# Fitting antibody side chains to a DUF1326 domain-containing protein

This site on a DUF1326 domain-containing protein posed a problem of mixed chemistry. Built largely from loops, it set acidic and basic side chains among hydrophobic ones, so an antibody had to cover nonpolar surface without stranding polar groups away from water.

Target sequence: MLRFGQPAAAHDAPTGWSYPFACCANYDCQEVPDASIVEGARGYEIRKTGELIPMSDKRVRQSPDGKFHWCAHQAGLDAGMTICLFVPPRGF

Starting antibody Fv: VH: QVQLVQSGAEVKKPGSSVKVSCKASGGIFENSLFSWVRQAPGQGLEYLGWIILVLDKIKYNEKFKGRVTITADKSTSTAYMELSSLRSEDTAVYYCARGIPTSSSNSYELYWGQGTMVTVSS VL: DVVMTQSPLSLPVTLGQPASISCRSSQSLLRSDGDTALYWFQQRPGQSPRRLIYKVSNRDSGVPDRFSGSGSGTDFTLKISRVEAEDVGVYYCMQSFQDIPTFGQGTKLEIK

Here is the predicted structure of the unmutated complex.
């Protein structure tokens, strides 16, 4: 099987790295502006939906390109709920 | 407090259309998944389709071949389902359901309207 | 598309006794994110449906702990450890693996 040569566009970030299949099976991921994600004491809030994702949530992942990427279900009962949230490495 | 109130029962002739409303109160209207499900007398449950406003996304059950139109009006907090070219087998109770994300789990809370009986007869 | 098959379709049970309802899907419901898109609903006589279990085994808020779900892949089970009078109704499994969910045929639970 093609380990490799899957048609790439839907599963690649604009900056050239690939979203994990667990996050982006159905074109679920997109890069989002920093303003789309509010970081606070309780975690990350998806501004568009109001969903709060605690810092320790397994869906929170370190972004390899320093940008926010939001992966959300596009269909079914969970549509609009976060699958993965890629966040910049915490600064200093 | 979340509530869904649907429009009243309707009697329709074959070939006509029906539009069922689902007025939502409580929560943030725009972050909801609204689903439409029907149940013919003595039968099981069948999905018509759904809309999620924050993704600007709608999906329809292809069984209905474009006869279903689902819309939502933010200004009135009301979701709608219209079924056209009605047939006798469209006689059913039509339910709206609303999924609202919770901040404490990765699951929607799911709420149902009371149902709207649509009878299609000549 | 995904067909959901329930068994039994009619389930008479003595009060206080356990009940078990089987559901089989025509294909795996395991999603790429590791969740399995299988749900259980209850519809009491004359009422709207109510979700009991989401993602195989998670009880919804307010659902008594006598309800439990289990299974994987294509085979799933809803169990009621001790049936009470309020449990009378029709139980549906549902898949949400595809864009449009589909329900099983329903299992009518009655008190003997």
């Amino acid at each position: 099987m093609l380990r490799f040569g899957q048609p790439a566009a839907a599963h690649d970030a604009p900056t050239g790295w690939s979203y994990p299949f667990a996050c982006c099976a159905n074109y679920d991921c997109q890069e989002v502006p920093d303003a789309s994600i509010v970081e606070g004491a309780r975690g990350y809030e998806i501004r568009k939906t109001g969903e709060l994702i605690p810092m320790s949530d397994k869906r929170v992942r370190q972004s390899p390109d320093g940008k926010f990427h939001w992966c959300a279900h596009q269909a079914g009962l969970d549509a609009g709920m976060t699958i993965c949230l890629f966040v910049p490495p915490r600064g200093f | 407090q979340v509530q869904l109130v649907q429009s009243g029962a309707e009697v329709k002739k074959p070939g006509s259309s029906v539009k069922v409303s689902c007025k939502a109160s409580g929560g943030i209207f725009e972050n909801s998944l609204f689903s439409w499900v029907r149940q013919a007398p003595g039968q099981g449950l069948e999905y018509l389709g759904w809309i999620i406003l924050v993704l600007d996304k709608i999906k329809y059950n292809e069984k209905f071949k474009g006869r279903v139109t689902i819309t939502a009006d933010k200004s009135t907090s009301t979701a709608y389902m219209e079924l056209s070219s009605l047939r006798s087998e469209d006689t059913a109770v039509y339910y709206c359901a609303r999924g609202i994300p919770t901040s404490s789990s990765n699951s929607y809370e799911l709420y149902w309207g009371q149902g709207t009986m649509v009878t299609v007869s000549s | 598309d995904v067909v959901m098959t329930q068994s039994p379709l009619s389930l008479p049970v003595t009060l206080g006794q356990p009940a078990s309802i089987s559901c089989r899907s025509s294909q795996s419901l395991l999603r790429s994110d590791g969740d399995t898109a299988l749900y259980w609903f209850q519809q009491r006589p004359g009422q709207s449906p109510r979700r009991l279990i989401y993602k195989v085994s998670n009880r919804d808020s307010g659902v008594p702990d006598r309800f439990s779900g289990s299974g994987s892949g294509t085979d799933f089970t809803l169990k009621i450890s001790r049936v009470e009078a309020e449990d009378v109704g029709v139980y549906y499994c549902m898949q949400s693996f595809q864009d449009i969910p589909t329900f099983g045929q329903g299992t009518k639970l009655e008190i003997k």

All structures and changes in binding described here were computed, and none was measured. Heavy- and light-chain residues carry the prefixes H: and L:, with sequential numbering along each chain, while target residues have no prefix. Each candidate was built from and compared with the current lead, initially the starting Fv.

## L:Tyr39Leu and L:Ser96His

Pairing L:Tyr39Leu in CDR-L1 with L:Ser96His in CDR-L3 gave a candidate that ranked lower. One swap removed a phenol, and the other replaced a small hydroxyl with an imidazole. Neither this candidate nor the start could be placed reliably on the target, so contacts offered no explanation.

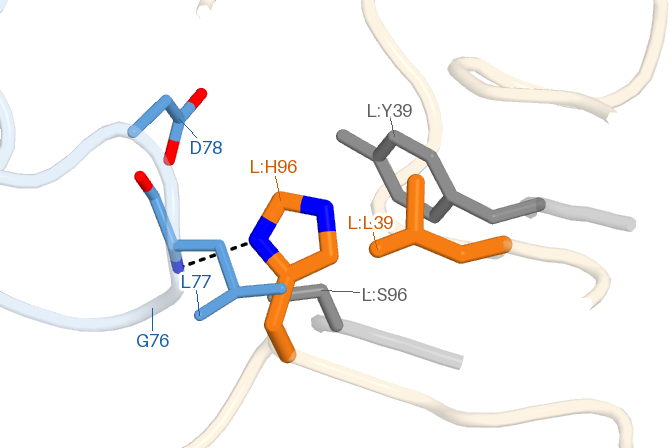
L:Tyr39Leu and L:Ser96His, with old side chains in gray, new ones in orange, and target Gly76, Leu77 and Asp78 in blue. Here and below, any dashes link polar atoms that lie close in one sampled model; a bond that most other predictions lack is treated as absent in the text.

## H:Ser105Ala and L:Arg31Lys

The predicted effect of H:Ser105Ala with L:Arg31Lys was negative. CDR-H3 lost a hydroxyl, while CDR-L1 exchanged one positive group for another. The binding geometry remained uncertain, as did the cause.

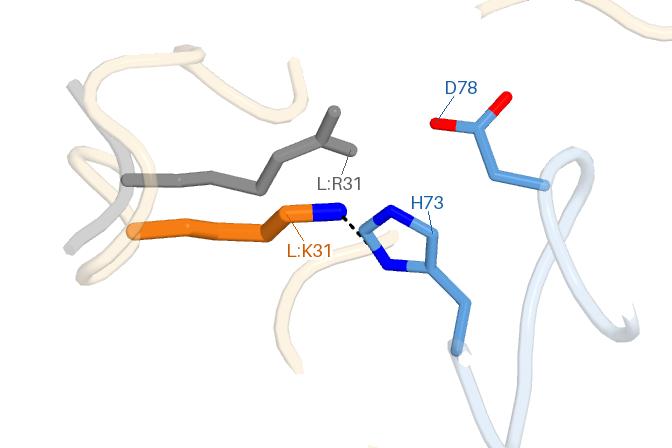
L:Arg31Lys with target His73 and Asp78.

## H:Leu33Asn and H:Ser103Thr

H:Leu33Asn plus H:Ser103Thr underperformed in silico. These swaps made a CDR-H1 position polar and added a methyl group in CDR-H3, again without a dependable structure to interpret. The starting Fv remained the current lead.

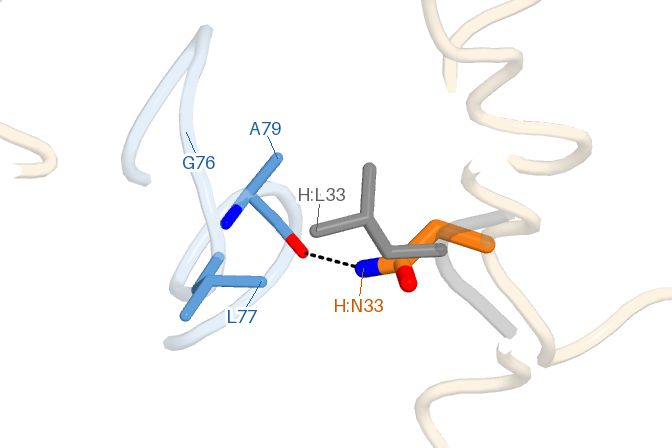
H:Leu33Asn with target Gly76, Leu77 and Ala79.

## H:Asn31His and H:Ile52Val

With H:Asn31His and H:Ile52Val, the candidate ranked far higher and became the current lead. A credible interface now emerged. In CDR-H1, H:His31 hydrogen-bonded to the backbone of Lys48 and Thr49 and rested against Thr49 and Gly50. In CDR-H2, H:Val52 touched Ala79. An imidazole plausibly suited this target loop by offering both hydrogen bonds and a flat face, but the two swaps' contributions could not be separated.

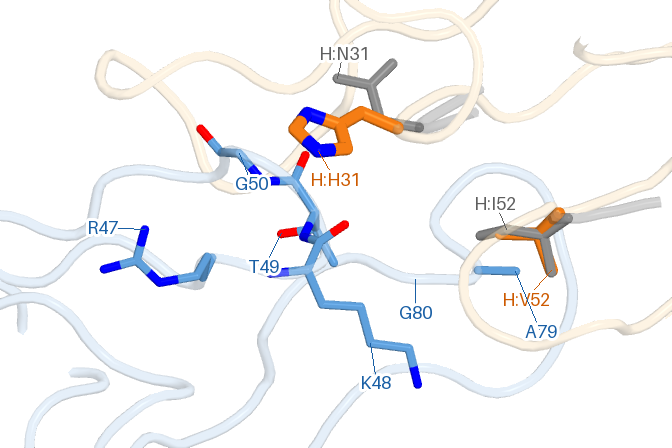
H:Asn31His and H:Ile52Val with target Lys48, Thr49, Gly50 and Ala79.

## L:Asp33Tyr

L:Asp33Tyr outperformed the current lead in silico and was kept. The CDR-L1 aspartate had touched only Ile83. Tyrosine also lay against Ala22, Cys23, Cys24, Ala25, Asp28 and His73, and hydrogen-bonded to Asp28. Elsewhere, L:Ser32 gained a hydrogen bond to the Phe21 backbone, and H:Leu55 met Trp70. The larger side chain probably helped, in this background, by reaching another target loop.

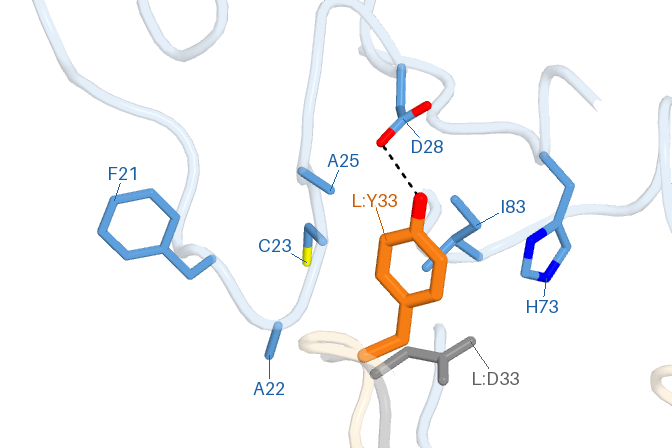
L:Asp33Tyr with target Ala22, Cys23, Ala25, Asp28, His73 and Ile83.

## H:Leu55Thr and H:Thr102Asn

Together, H:Leu55Thr and H:Thr102Asn had a strongly negative predicted effect and were dropped. H:Leu55 in CDR-H2 had covered Trp70, Gln74 and Gly80, whereas H:Thr102 in CDR-H3 had only grazed Glu51. After the swaps, the complex could no longer be modelled with confidence. Losing the leucine's reach seemed the likelier cause, although this pair could not establish it.

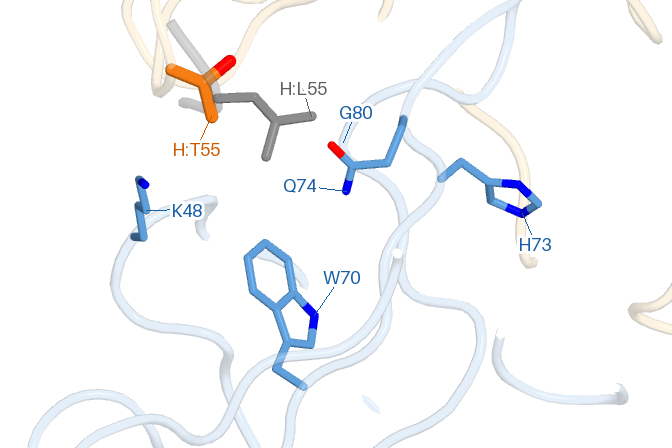
H:Leu55Thr with target Trp70, Gln74 and Gly80.

## H:Val52Ser and H:Pro101Phe

The candidate carrying H:Val52Ser and H:Pro101Phe outperformed the current lead by a wide margin in silico and replaced it. In CDR-H3, proline had contacted Glu51, and phenylalanine added Met81, whose thioether is a good partner for aromatic rings. H:Ser52 had no stable target contact, but H:Leu33 picked up Ala79, the valine's former partner.

H:His31 also gained a hydrogen bond to the Arg47 backbone, while H:Leu55 left Trp70 and H:Tyr108 lost its contacts with Asp78 and Ala79. The gain could have reflected the ring, this wider adjustment, or both.

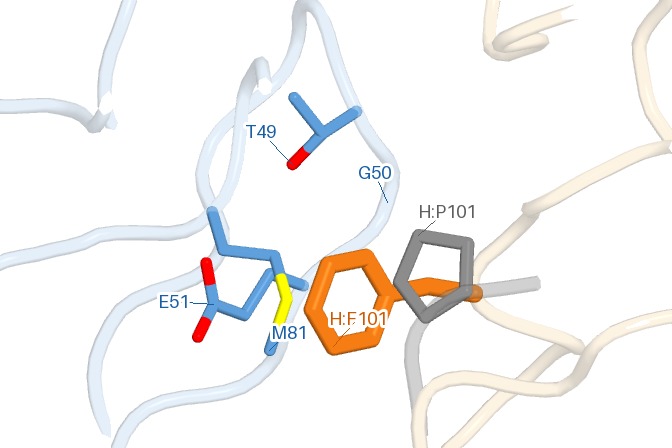
H:Pro101Phe with target Thr49, Gly50, Glu51 and Met81.

## H:Phe101Leu

On its own, H:Phe101Leu ranked lower, so phenylalanine stayed. Leucine kept Glu51 but lost Met81, and the backbone hydrogen bond between L:Asp99 and Gly76 disappeared. Hydrophobicity alone was apparently insufficient here, suggesting a role for the ring's size or shape.

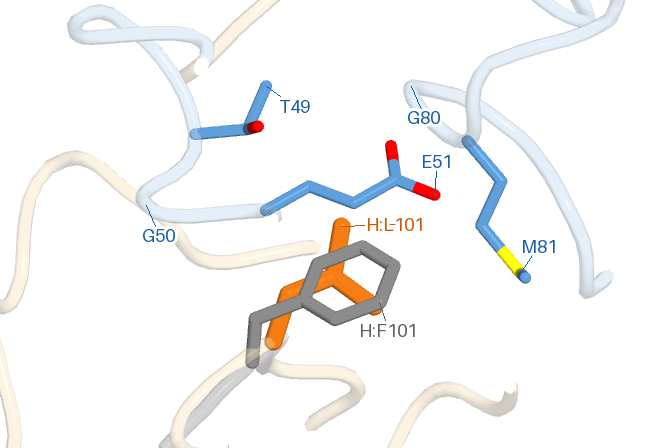
H:Phe101Leu with target Glu51, Gly80 and Met81.

## L:Asp35Ser

For L:Asp35Ser, the predicted effect was negative, and aspartate was retained. This CDR-L1 residue had sat near Asp78, an apparently unfavorable pairing of negative charges. Serine removed that pairing but only brushed His73. Its neighbor L:Tyr33 gained hydrogen bonds to Phe21 and His73 while losing Cys24 and Asp28. The aspartate may have helped position the loop, outweighing any repulsion.

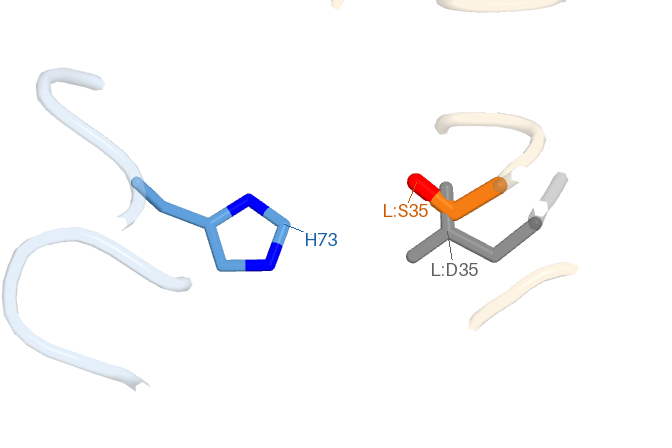
L:Asp35Ser with target His73.

## H:His31Arg and H:Phe101Pro

H:His31Arg combined with H:Phe101Pro underperformed in silico and was set aside. Arginine kept the hydrogen bond to the Arg47 backbone but lost those to Lys48 and Thr49. Proline touched Thr49, Glu51 and Met81, so simply reaching Met81 did not distinguish phenylalanine. Either swap could have contributed to the decline.

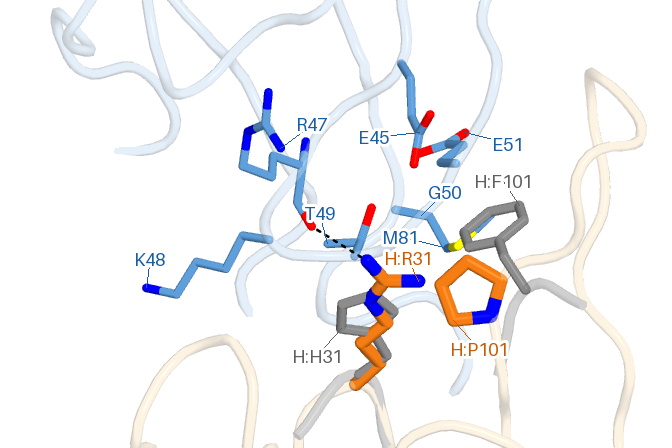
H:His31Arg and H:Phe101Pro with target Arg47, Lys48, Thr49, Glu51 and Met81.

## L:Ser32Met

L:Ser32Met left the ranking essentially unchanged and was not adopted. In CDR-L1, serine's hydrogen bond to the Phe21 backbone gave way to methionine packing against Phe21 and Ala25, perhaps an even trade.

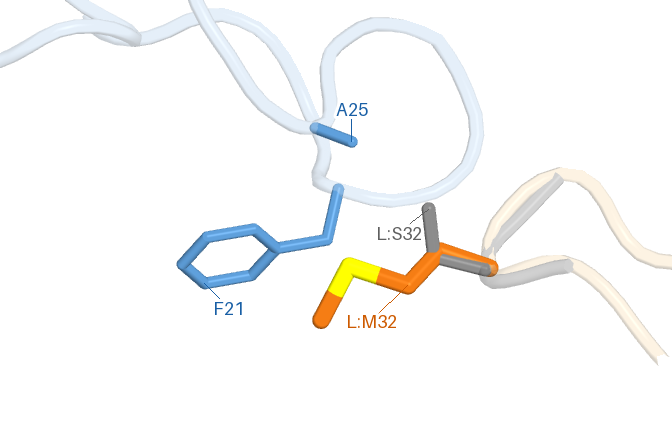
L:Ser32Met with target Phe21 and Ala25.

## H:Tyr108Gln

The predicted effect of H:Tyr108Gln was roughly neutral, and the current lead stood. Glutamine leaned on Met81 as tyrosine had, suggesting that this CDR-H3 contact did not require a ring.

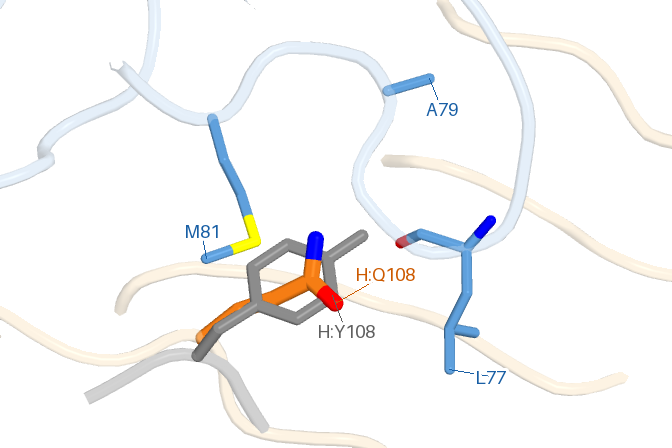
H:Tyr108Gln with target Leu77, Ala79 and Met81.

## H:His31Arg and L:Tyr33Asp

A candidate with H:His31Arg and L:Tyr33Asp ranked about level with the current lead and did not replace it. Aspartate retained only Ile83 from the tyrosine's broad patch. Arginine gave up the hydrogen bonds to Lys48 and Thr49 but formed a salt bridge with Glu45. Meanwhile, H:Phe101 added Thr49 and Gly50, and L:Arg31 met His73. These gains may have offset the losses, or the tyrosine may have mattered less than when it was introduced.

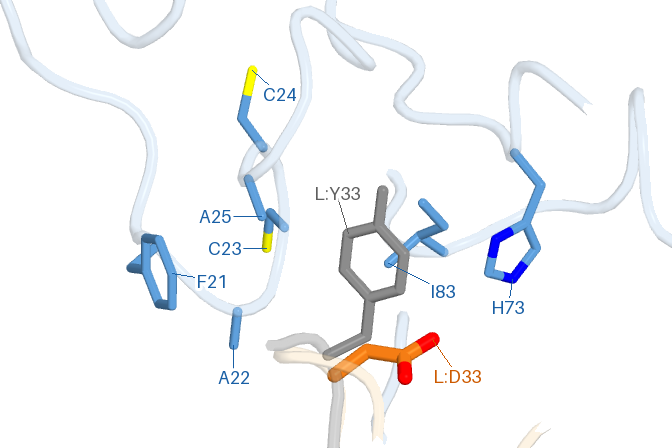
L:Tyr33Asp with target Cys23, Cys24, Ala25, His73 and Ile83.

## H:Leu55Val and H:Phe101Leu

H:Leu55Val with H:Phe101Leu ranked far lower and was discarded. H:Leu55 had spanned Gln74, Ala79 and Gly80, but valine reached only Gln74. H:Leu101 touched Thr49, Glu51 and Met81. Elsewhere, H:His31 lost its bond to Arg47, H:Leu33 left Leu77, and H:Val54 stopped packing against Lys48. New salt bridges, from H:Asp56 to Lys48 and L:Lys55 to Asp78, did not rescue the candidate. Because H:Phe101Leu alone had cost less, the shorter side chain at H:55 probably deepened the loss.

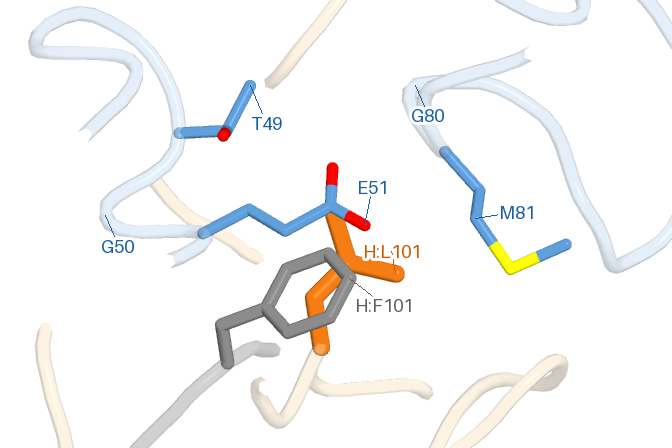
H:Phe101Leu with target Thr49, Glu51 and Met81.

## H:His31Arg and H:Tyr108Lys

Combining H:His31Arg and H:Tyr108Lys made little predicted difference, and neither was kept. Arginine again traded hydrogen bonds to Lys48 and Thr49 for the Glu45 salt bridge. Lysine preserved the Met81 contact, plausibly through its long aliphatic stem, and hydrogen-bonded to the Ala79 backbone.

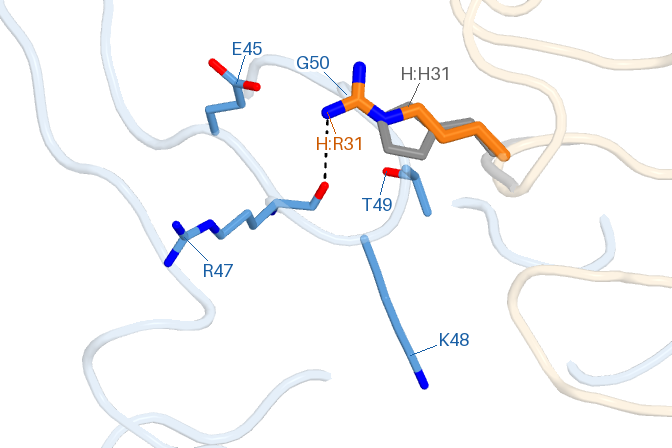
H:His31Arg with target Glu45, Arg47, Lys48, Thr49 and Gly50.

## The resulting design and what the predictions favored

The best design carried H:Asn31His, H:Ile52Ser (by way of valine), H:Pro101Phe and L:Asp33Tyr. It ranked far higher than the start and had a confidently modelled interface.

Its sequence: VH: QVQLVQSGAEVKKPGSSVKVSCKASGGIFEHSLFSWVRQAPGQGLEYLGWISLVLDKIKYNEKFKGRVTITADKSTSTAYMELSSLRSEDTAVYYCARGIFTSSSNSYELYWGQGTMVTVSS VL: DVVMTQSPLSLPVTLGQPASISCRSSQSLLRSYGDTALYWFQQRPGQSPRRLIYKVSNRDSGVPDRFSGSGSGTDFTLKISRVEAEDVGVYYCMQSFQDIPTFGQGTKLEIK

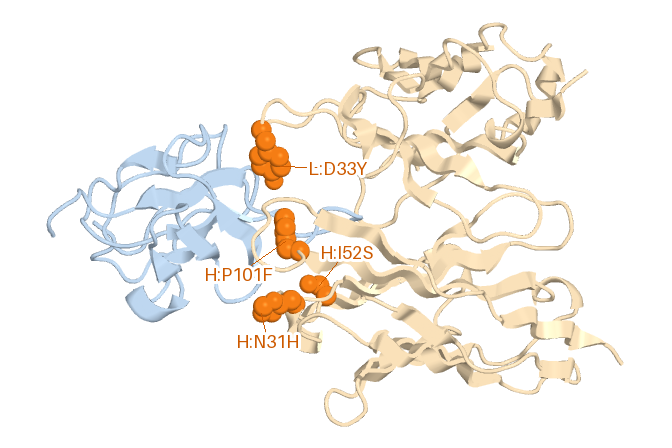
The whole complex, with the target in pale blue, the antibody in pale orange, and side chains that differ from the start as orange spheres.

The predictions most clearly favored hydrophobic side chains of the right shape: phenylalanine at H:101 against Glu51 and Met81, and leucine at H:55 across Gln74, Ala79 and Gly80. At H:31 they favored a hydrogen-bonding partner for the backbone from Arg47 to Thr49. Histidine filled that role, with arginine tolerated in some combinations. Tyrosine at L:33 helped when introduced but was dispensable in a later pairing. H:108 accepted other long side chains, L:32 accepted serine or methionine, and H:52 needed no lasting target contact.

Unchanged residues held the loop from Gln74 to Ala79. H:Leu33, H:Trp50, H:Leu110 and L:Met94 supplied hydrophobic cover for Ala75, Leu77 and Ala79. L:Arg31 and L:Tyr39 gave Asp78 a salt bridge and a hydrogen bond, while H:Lys57, L:Ser96 and L:Asp99 bonded to the loop's backbone. None of these was varied alone.

The predictions argued against shorter, beta-branched residues at H:55, against giving up the ring at H:101, and against replacing L:Asp35 with serine merely because another acid lay nearby. Overall, they favored preserving close packing and backbone hydrogen bonds, with no clear reward for extra salt bridges.